# Fitting an antibody to a bacterial plasmid stabilization protein

How can one antibody satisfy a surface that mixes charge with grease? On this bacterial plasmid stabilization system protein, helices and strands present arginines, which need polar partners, alongside aromatic and aliphatic side chains that favor burial. All structures and outcomes here are computed, and none has been confirmed by experiment.

Target: MRIVWTRSALRDAYAQADYIARSNPLAAARLLEDLLDAADGLVLFPDRGRPGRNGTRELTLVPPFVMVYAVDRAAGEVRVLRVWHGAQQH

Starting antibody Fv: VH: EVQLVESGGGVVQPGGSLRLSCAASGFTFSKYDMSWIRQAPGKGLEWVSGIDGDIEKIYYRDSVKGRFTISRDNSRKTLYLQMNSLRAEDTAVYYCARGVEEYVSEEDSDYWGQGTTVTVSS VL: DIVMTQTPLSLPVTPGEPASISCRSNQDFLRFAGFSFIEWYLQKPGQSPRLLIYKVSNRASGVPDRFSGSGAGTDFTLRISRVEAEDVGVYYCMQVRSTPDTFGQGTKVDIK

Modelled complex:
Amino acid sequence: MRIVWTRSALRDAYAQADYIARSNPLAAARLLEDLLDAADGLVLFPDRGRPGRNGTRELTLVPPFVMVYAVDRAAGEVRVLRVWHGAQQH
Amino acid sequence: EVQLVESGGGVVQPGGSLRLSCAASGFTFSKYDMSWIRQAPGKGLEWVSGIDGDIEKIYYRDSVKGRFTISRDNSRKTLYLQMNSLRAEDTAVYYCARGVEEYVSEEDSDYWGQGTTVTVSS
Amino acid sequence: DIVMTQTPLSLPVTPGEPASISCRSNQDFLRFAGFSFIEWYLQKPGQSPRLLIYKVSNRASGVPDRFSGSGAGTDFTLRISRVEAEDVGVYYCMQVRSTPDTFGQGTKVDIK
């Protein structure tokens, strides 16, 4: 299994980090590293997240953020699709 | 092989409407983010709208918001742009594009159609 | 919106010589864990654009190694180590970090 970050997922992650970096640049860097580490864990445990909409899954290891991903076993991929703040409507 | 083919361009009066289509082949259409990018005569490139794969979140540049609607039909492998309330400033060649996938192999590429021309004039 | 500013806007070149194009953003692109959101495109006369460089420095498939990209923060550069006649056209940088995606104004590269 390999991890694929979609453009939208990267945009989401950087938007969250940019907001935080305005007051706390070190916390912003740590958020991005934590999100990458959480996604990397899906290589061994792709079903770790809870079921989401339309066959997606949701990983909540980096509160308050929700990482939405899909597992494509035929392609050997875990695709990170979105990163939402848990209080946001998507 | 990957192909993108735009259609639906034409000449319309200000206030008119057009629907652009982009027929896709050679890849798993539903997985990929797709965009409309335009180029006015003699001008540079301008991103117009995008739609995500899988989740289908939709994005617009401010100048077209409320007038243009992007959509996709994954079963027909087709991207659409419904353009309403057209203005002279919307005159351009419109391209359909699939951008490069993040974290893909060393031999990654983008794909663009040939473009379809929209002319808004009285 | 992120504004991307290219310089120069016109670049006459002699074949065999190097060329450089600068692209600057009005916002700092923080770089963590190797993520980058800068792409470079070439539009040859009469053709659709094509990708040259993504993630600041990665060459797209089929792009010759005379093209290279670099940069960080607000400043990004496309370099052609030895310009060839088929390299004529308009070069665009693009940021894809934040919607709306935005292009630079374009740099027209012509043979002297």
């Amino acid at each position: 299994m390999r991890i694929v970050w979609t453009r939208s997922a990267l945009r989401d992650a950087y938007a969250q980090a940019d907001y935080i970096a305005r007051s706390n640049p070190l916390a912003a860097a740590r958020l991005l590293e934590d999100l990458l580490d959480a996604a990397d864990g899906l290589v061994l445990f792709p079903d770790r997240g809870r079921p989401g909409r339309n066959g997606t899954r949701e990983l909540t290891l980096v509160p308050p953020f929700v990482m939405v991903y899909a597992v494509d076993r035929a392609a050997g991929e875990v695709r990170v699709l979105r990163v939402w703040h848990g209080a946001q409507q998507h | 092989e990957v192909q993108l083919v735009e259609s639906g361009g034409g000449v319309v009066q200000p206030g008119g409407s057009l629907r652009l289509s982009c027929a896709a082949s050679g890849f798993t259409f539903s997985k990929y983010d797709m965009s409309w990018i335009r180029q006015a005569p003699g001008k540079g490139l301008e991103w117009v709208s995008g739609i995500d794969g899988d989740i289908e979140k939709i994005y617009y540049r401010d100048s077209v918001k409320g007038r243009f609607t992007i959509s996709r039909d994954n079963s027909r492998k087709t991207l659409y742009l419904q353009m309403n309330s057209l203005r002279a400033e919307d005159t351009a060649v419109y391209y359909c594009a699939r951008g490069v996938e993040e974290y893909v192999s060393e031999e990654d590429s983008d794909y663009w159609g040939q473009g379809t021309t929209v002319t808004v004039s009285s | 919106d992120i504004v991307m500013t290219q310089t120069p806007l016109s670049l006459p070149v002699t074949p065999g010589e190097p060329a450089s194009i600068s692209c600057r953003s009005n916002q700092d692109f923080l770089r963590f864990a190797g993520f980058s959101f800068i792409e470079w495109y070439l539009q040859k006369p009469g053709q659709s654009p094509r990708l040259l460089i993504y993630k600041v420095s990665n060459r797209a498939s089929g792009v010759p190694d005379r093209f290279s990209g670099s940069g960080a923060g607000t400043d990004f550069t496309l370099r052609i180590s030895r310009v060839e006649a088929e390299d004529v056209g308009v070069y665009y940088c693009m940021q894809v970090r934040s919607t709306p995606d935005t292009f630079g104004q374009g740099t027209k590269v012509d043979i002297k």

Numbering is sequential along each chain. Antibody residues are marked heavy or light, and unmarked residues belong to the target. Each mutant is compared with the parent, the best design so far.

Initially, light F32, F35 and F37 gather around the target's Y14, while light E39, R97 and D101 form salt bridges with R7, D18 and R11, respectively. Heavy CDR-H2 lies against R79, L81 and R82 on a strand.

## The strands and the R11 helix

What happens when heavy K31Y and Y59E accompany light F37Y and T99D?

Prediction: binding is essentially unchanged, and the parent stays. Heavy Y31 packs against A70, D72 and R79, which the lysine at most grazed, and light D99 adds a salt bridge to R11. Light Y37 keeps the phenylalanine's contacts, while heavy E59 finds no steady partner. However, the pose shifts and heavy D54 loses R79 and L81, so gains and losses may cancel.

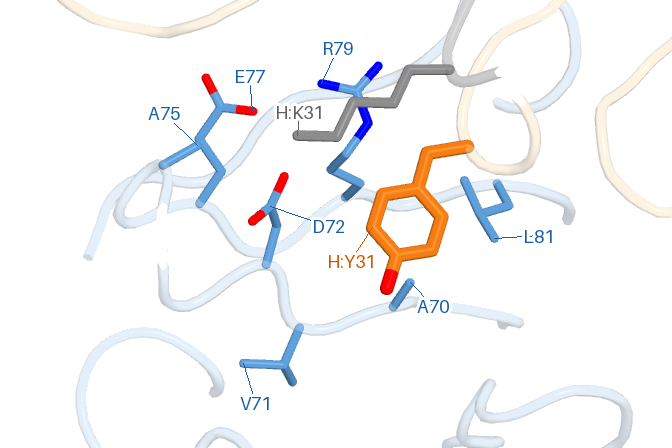
Heavy K31Y near A70, D72 and R79, with the old side chain gray, the new one orange and target residues blue, as in all close-ups. Each close-up shows one of several predicted models, with close polar atoms joined by dashes; some don't hold up in repeat predictions, and the text doesn't count them.

How do the longer side chains of light A33Q and D101E fare?

Prediction: neither gain nor loss, so the parent remains. Light Q33 packs on L36, which alanine hardly reached. Light E101 preserves the salt bridge to R11 and adds packing, suggesting that either acid can serve this arginine.

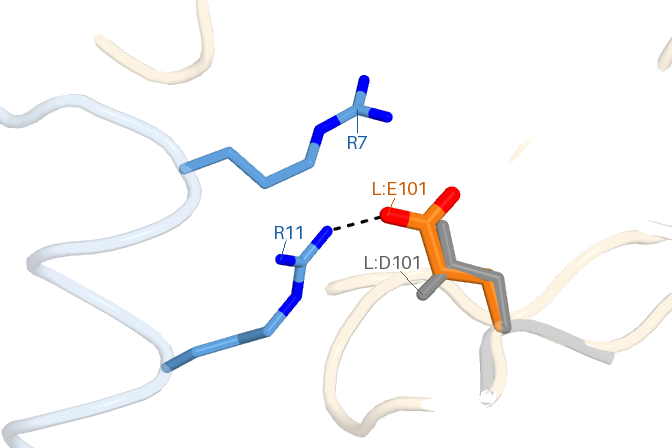
Light D101E with R7 and R11.

What about heavy I55V with heavy Y59H?

Prediction: affinity is expected to stay about level, and neither mutation is kept. The shorter heavy V55 still rests on R82 but lets go of L81. Heavy H59 has no stable contact, where tyrosine only brushed S8 and R11. This parent apparently depends little on what was removed.

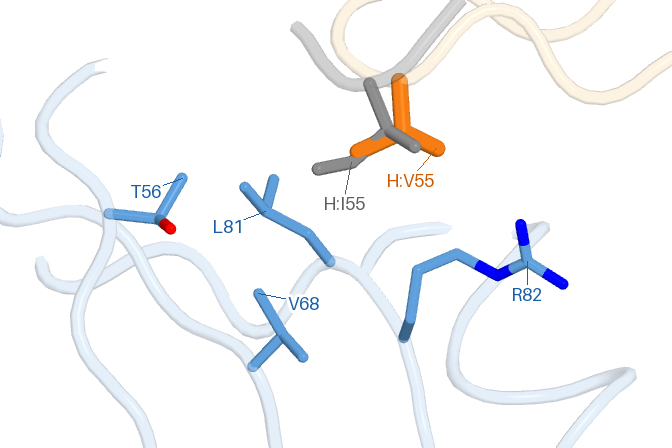
Heavy I55V beside L81 and R82.

## The helical face

What follows from light F32Y, F35R, T99D and D101G?

Prediction: no appreciable change in binding, and the parent is retained. Light Y32 spreads across Y14, A17, A21, A28, A29 and L32, whereas light R35 keeps Y14 but gives up L10. The salt bridge to R11 passes from light position 101 to light D99, so the carboxylate seems able to come from either place.

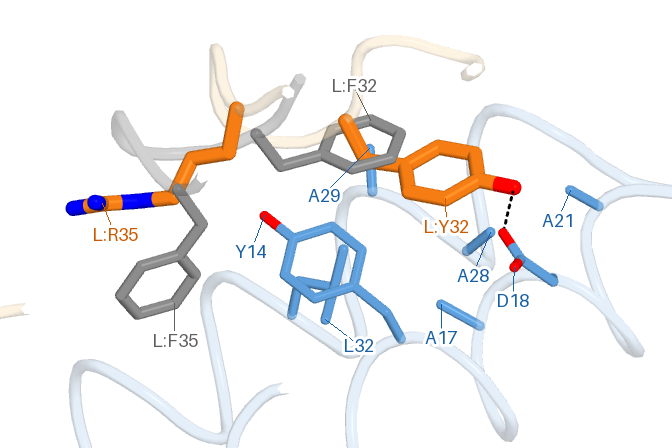
Light F32Y and F35R among Y14, A17, D18, A21, A28, A29 and L32.

Now take light A33R and V96F: which way does binding move?

Prediction: binding is improved, and this mutant becomes the parent. Where alanine scarcely touched L36, light R33 packs on it and forms salt bridges with E33, D37 and D40. Light F96 retains valine's packing on R7 and backbone hydrogen bond to R11. Positive charge on an acidic patch is a plausible explanation, since glutamine also reached L36 without a predicted gain, but the phenylalanine may contribute too.

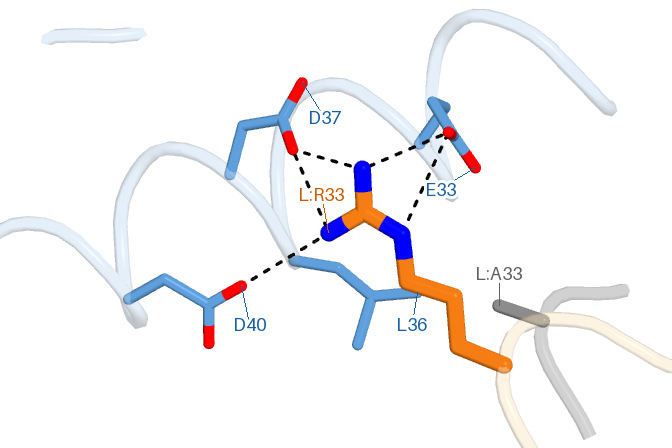
Light A33R with E33, L36, D37 and D40.

## CDR-H1 and CDR-H2 on the strands

What do heavy K31R and D54G do together?

Prediction: a gain, and both are carried forward. In the current parent, heavy K31 pairs with D72 and E77 but sits close to the like charge of R79. Heavy R31 instead hydrogen-bonds to the N54 backbone and packs on A70, preserving its own backbone bond to R79. Heavy G54 surrenders a salt bridge to R79.

Nearby, heavy T28 gains a hydrogen bond to D72, heavy Y59 gains one to R82, and heavy I55 meets W84. This rearrangement may outweigh the lost ion pairs.

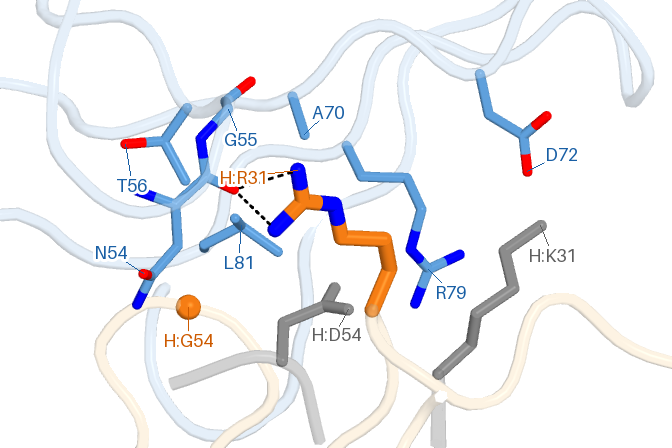
Heavy K31R and D54G near N54, A70, D72, R79 and L81.

What is the effect of two glycines, heavy D52G and light L30G?

Prediction: affinity is expected to fall, so the parent stands. Heavy G52 cannot reproduce the aspartate's salt bridge to R82, and heavy Y59 loses its bond to that arginine too. Light G30 gives up packing on D18. Leaving R82 without these partners is a likely cost, although either mutation could matter.

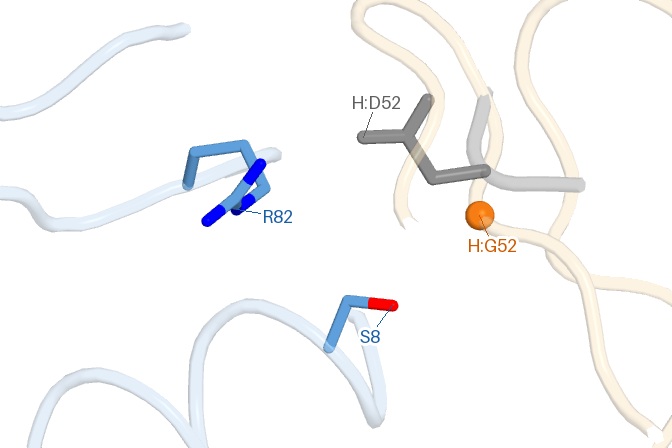
Heavy D52G with S8 and R82.

How does a mutant with heavy T28E, R31S and G53D plus light M94I compare?

Prediction: a large loss, and it is discarded. Heavy E28 loses threonine's hydrogen bond to D72, unsurprising for one acid near another. Heavy S31 keeps the backbone bond to R79 but no longer reaches N54 or A70. Heavy position 53 and light position 94 make little contact before or after. New salt bridges from heavy E56 to R82 and heavy K57 to D12 evidently do not compensate.

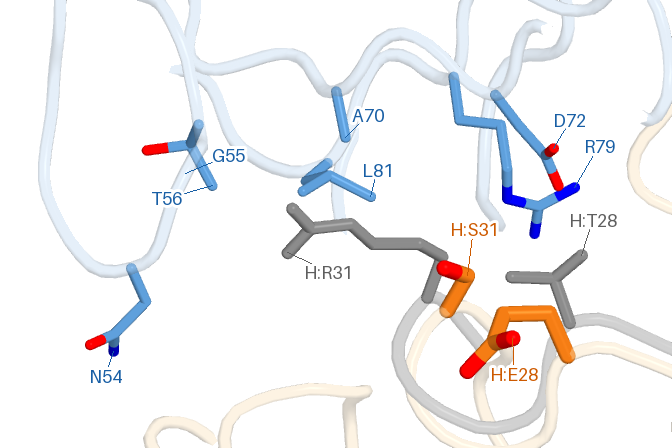
Heavy R31S and T28E near N54, A70, D72 and R79.

And heavy R31V with heavy G53D?

Prediction: binding is reduced, leaving the parent in place. Heavy V31, like serine, holds R79 but misses N54 and A70. Heavy D53 now packs on L81, a poor companion for a charge. Both mutants containing heavy G53D lose the contacts from heavy I55 to W84 and heavy Y59 to R82. Both also lack heavy R31, so the causes cannot be separated.

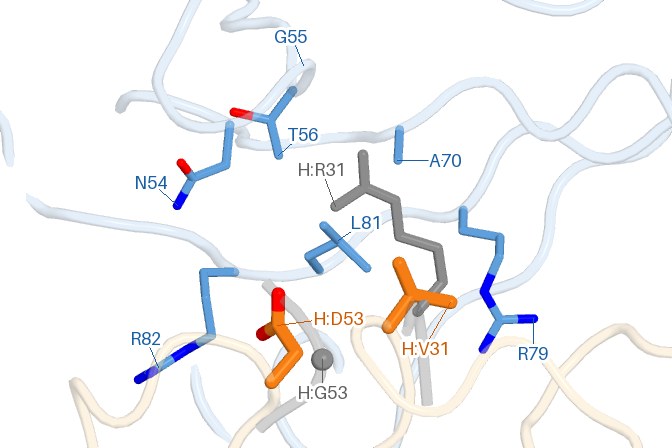
Heavy R31V and G53D near N54, A70, R79, L81 and R82.

## CDR-H3 and the Y14 patch

What comes of light F35D and R97N?

Prediction: a loss, and neither is adopted. Light D35 abandons the phenylalanine's packing on Y14. Light N97 touches Y14 but forfeits the salt bridge to D18. Arginine at light position 35 kept Y14 in a mutant with unchanged predicted binding, so the need may be for enough length or bulk to reach the ring.

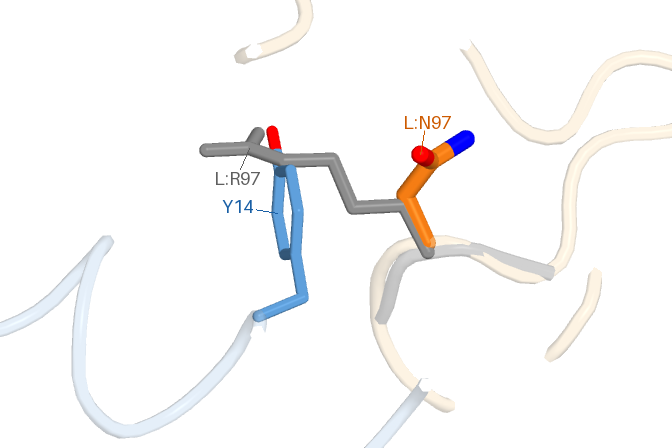
Light R97N beside Y14, with the old binder overlaid on the new pose.

Where do heavy E56D, E102G, S105G and E107P lead?

Prediction: the set is expected to enhance affinity and becomes the parent. The contacts do not explain this. None of the new residues steadily touches the target, and heavy E102 alone did before, packing on L10 and bonding backbone to backbone with W5. Glycine and proline might alter the shape CDR-H3 prefers, but that is conjecture.

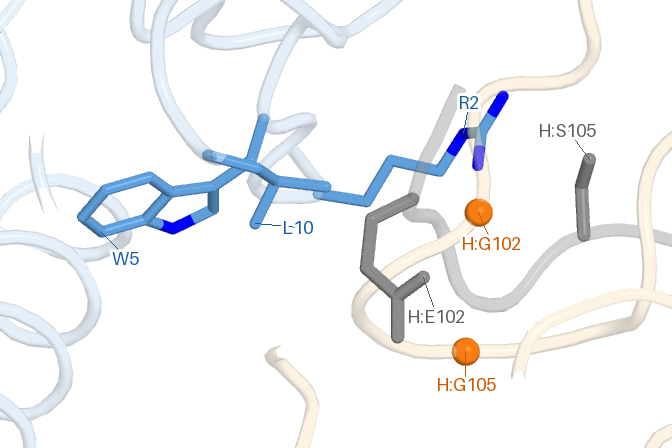
Heavy E102G and S105G with R2, W5 and L10.

What changes with heavy V104F and light R97Y?

Prediction: binding improves, and both join the parent. Valine had no steady contact, but heavy F104 packs against W5, L10, Y14 and L36, a hydrophobic cluster well suited to a ring. Light R97 was by now packing on Y14, and tyrosine does the same. The new burial is the likelier source of the gain, though the mutations are not tested apart.

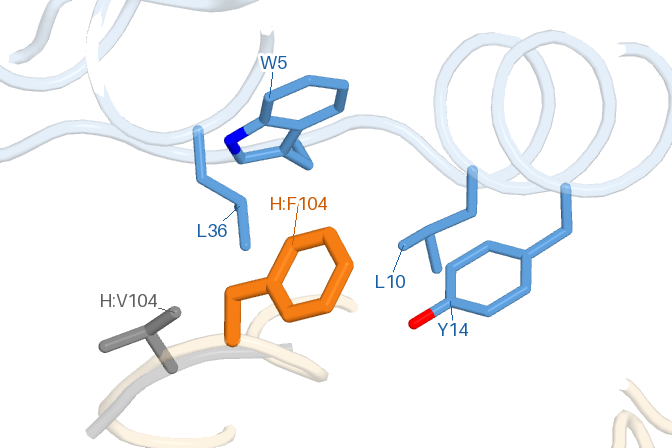
Heavy V104F among W5, L10, Y14 and L36, with the old binder overlaid on the new pose.

## Around R79

What results from heavy Y32K with heavy G99D?

Prediction: binding is sharply reduced, and the parent is kept. Heavy K32 replaces tyrosine's hydrogen bond to R79 with a nearby like charge, presumably a repulsive one. Heavy D99 packs on R7, which glycine only skimmed, but forms no salt bridge. Meanwhile heavy V100 loses its backbone bond to R7, and heavy F104 slips off Y14.

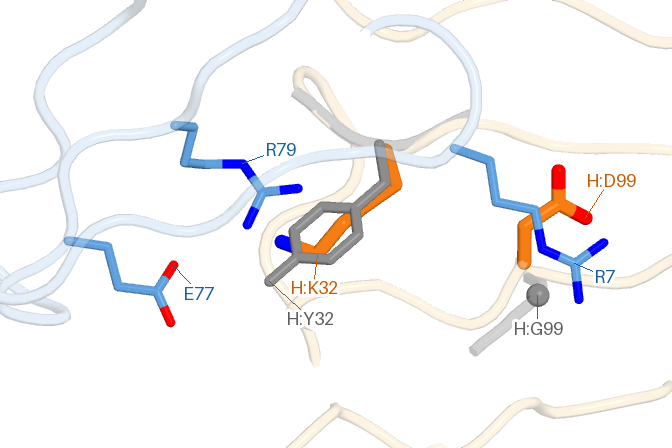
Heavy Y32K and G99D with R7, E77 and R79.

How do nonpolar side chains do here, in heavy R31I and Y32M?

Prediction: affinity is expected to drop, so this mutant is set aside. Both still pack on R79, but heavy I31 loses the bonds to N54 and R79, and heavy M32 lacks tyrosine's hydrogen bond. Heavy F104 again leaves Y14. Together with the lysine result, this suggests that packing alone serves R79 poorly.

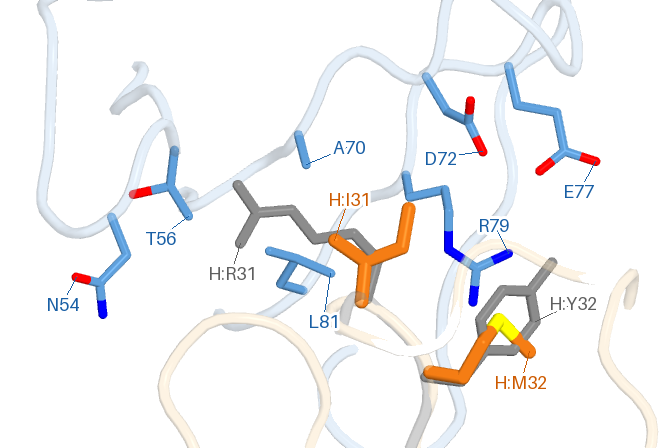
Heavy R31I and Y32M near N54, A70, D72, E77 and R79.

What do heavy E101L and light R31K bring?

Prediction: a large loss, and the parent holds. Heavy L101 keeps the packing on V4 but cannot form glutamate's salt bridge to R79. Heavy V100 also loses its bond to R7, and heavy F104 its contact with Y14. Light R31 only grazed D18, and lysine makes no lasting contact, so the missing carboxylate is the stronger suspect.

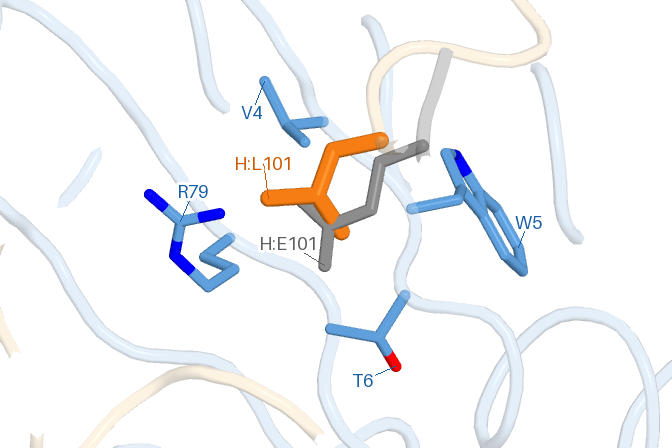
Heavy E101L with V4, W5, T6 and R79.

## What the site asks for

The best design carries heavy K31R, D54G, E56D, E102G, V104F, S105G and E107P, with light A33R, V96F and R97Y. Its interface is confidently modelled, and its predicted binding is far better than the starting antibody's.

Final design: VH: EVQLVESGGGVVQPGGSLRLSCAASGFTFSRYDMSWIRQAPGKGLEWVSGIDGGIDKIYYRDSVKGRFTISRDNSRKTLYLQMNSLRAEDTAVYYCARGVEGYFGEPDSDYWGQGTTVTVSS VL: DIVMTQTPLSLPVTPGEPASISCRSNQDFLRFRGFSFIEWYLQKPGQSPRLLIYKVSNRASGVPDRFSGSGAGTDFTLRISRVEAEDVGVYYCMQFYSTPDTFGQGTKVDIK

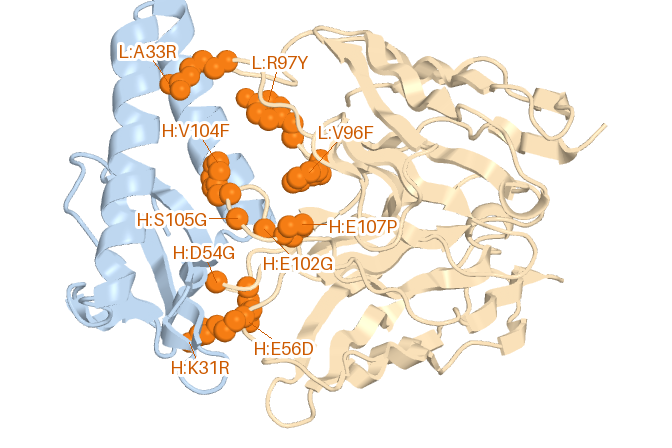
The final complex, with the target pale blue, the antibody pale orange and side chains differing from the start as orange spheres.

The predictions favor aromatic coverage of the hydrophobic face: heavy F104 across W5, L10, Y14 and L36, with light F32, F35, F37 and Y97 around Y14. Light R33 arrived with a predicted gain but finally just packs on A29, so its salt bridges look dispensable.

They also favor an acid for each interface arginine: light E39 for R7, light D101 for R11, heavy D52 for R82 and heavy E101 for R79. Hydrogen bonds complete the strand side, from heavy T28 to D72, heavy R31 to the N54 backbone and heavy Y32 to R79.

Because mutations came in groups, the cautions are inferences. The predictions argue against lysine at heavy position 32, nonpolar replacements for R79's polar partners, stripping the acid from R82, and acids at heavy positions 28 and 53 or light position 35.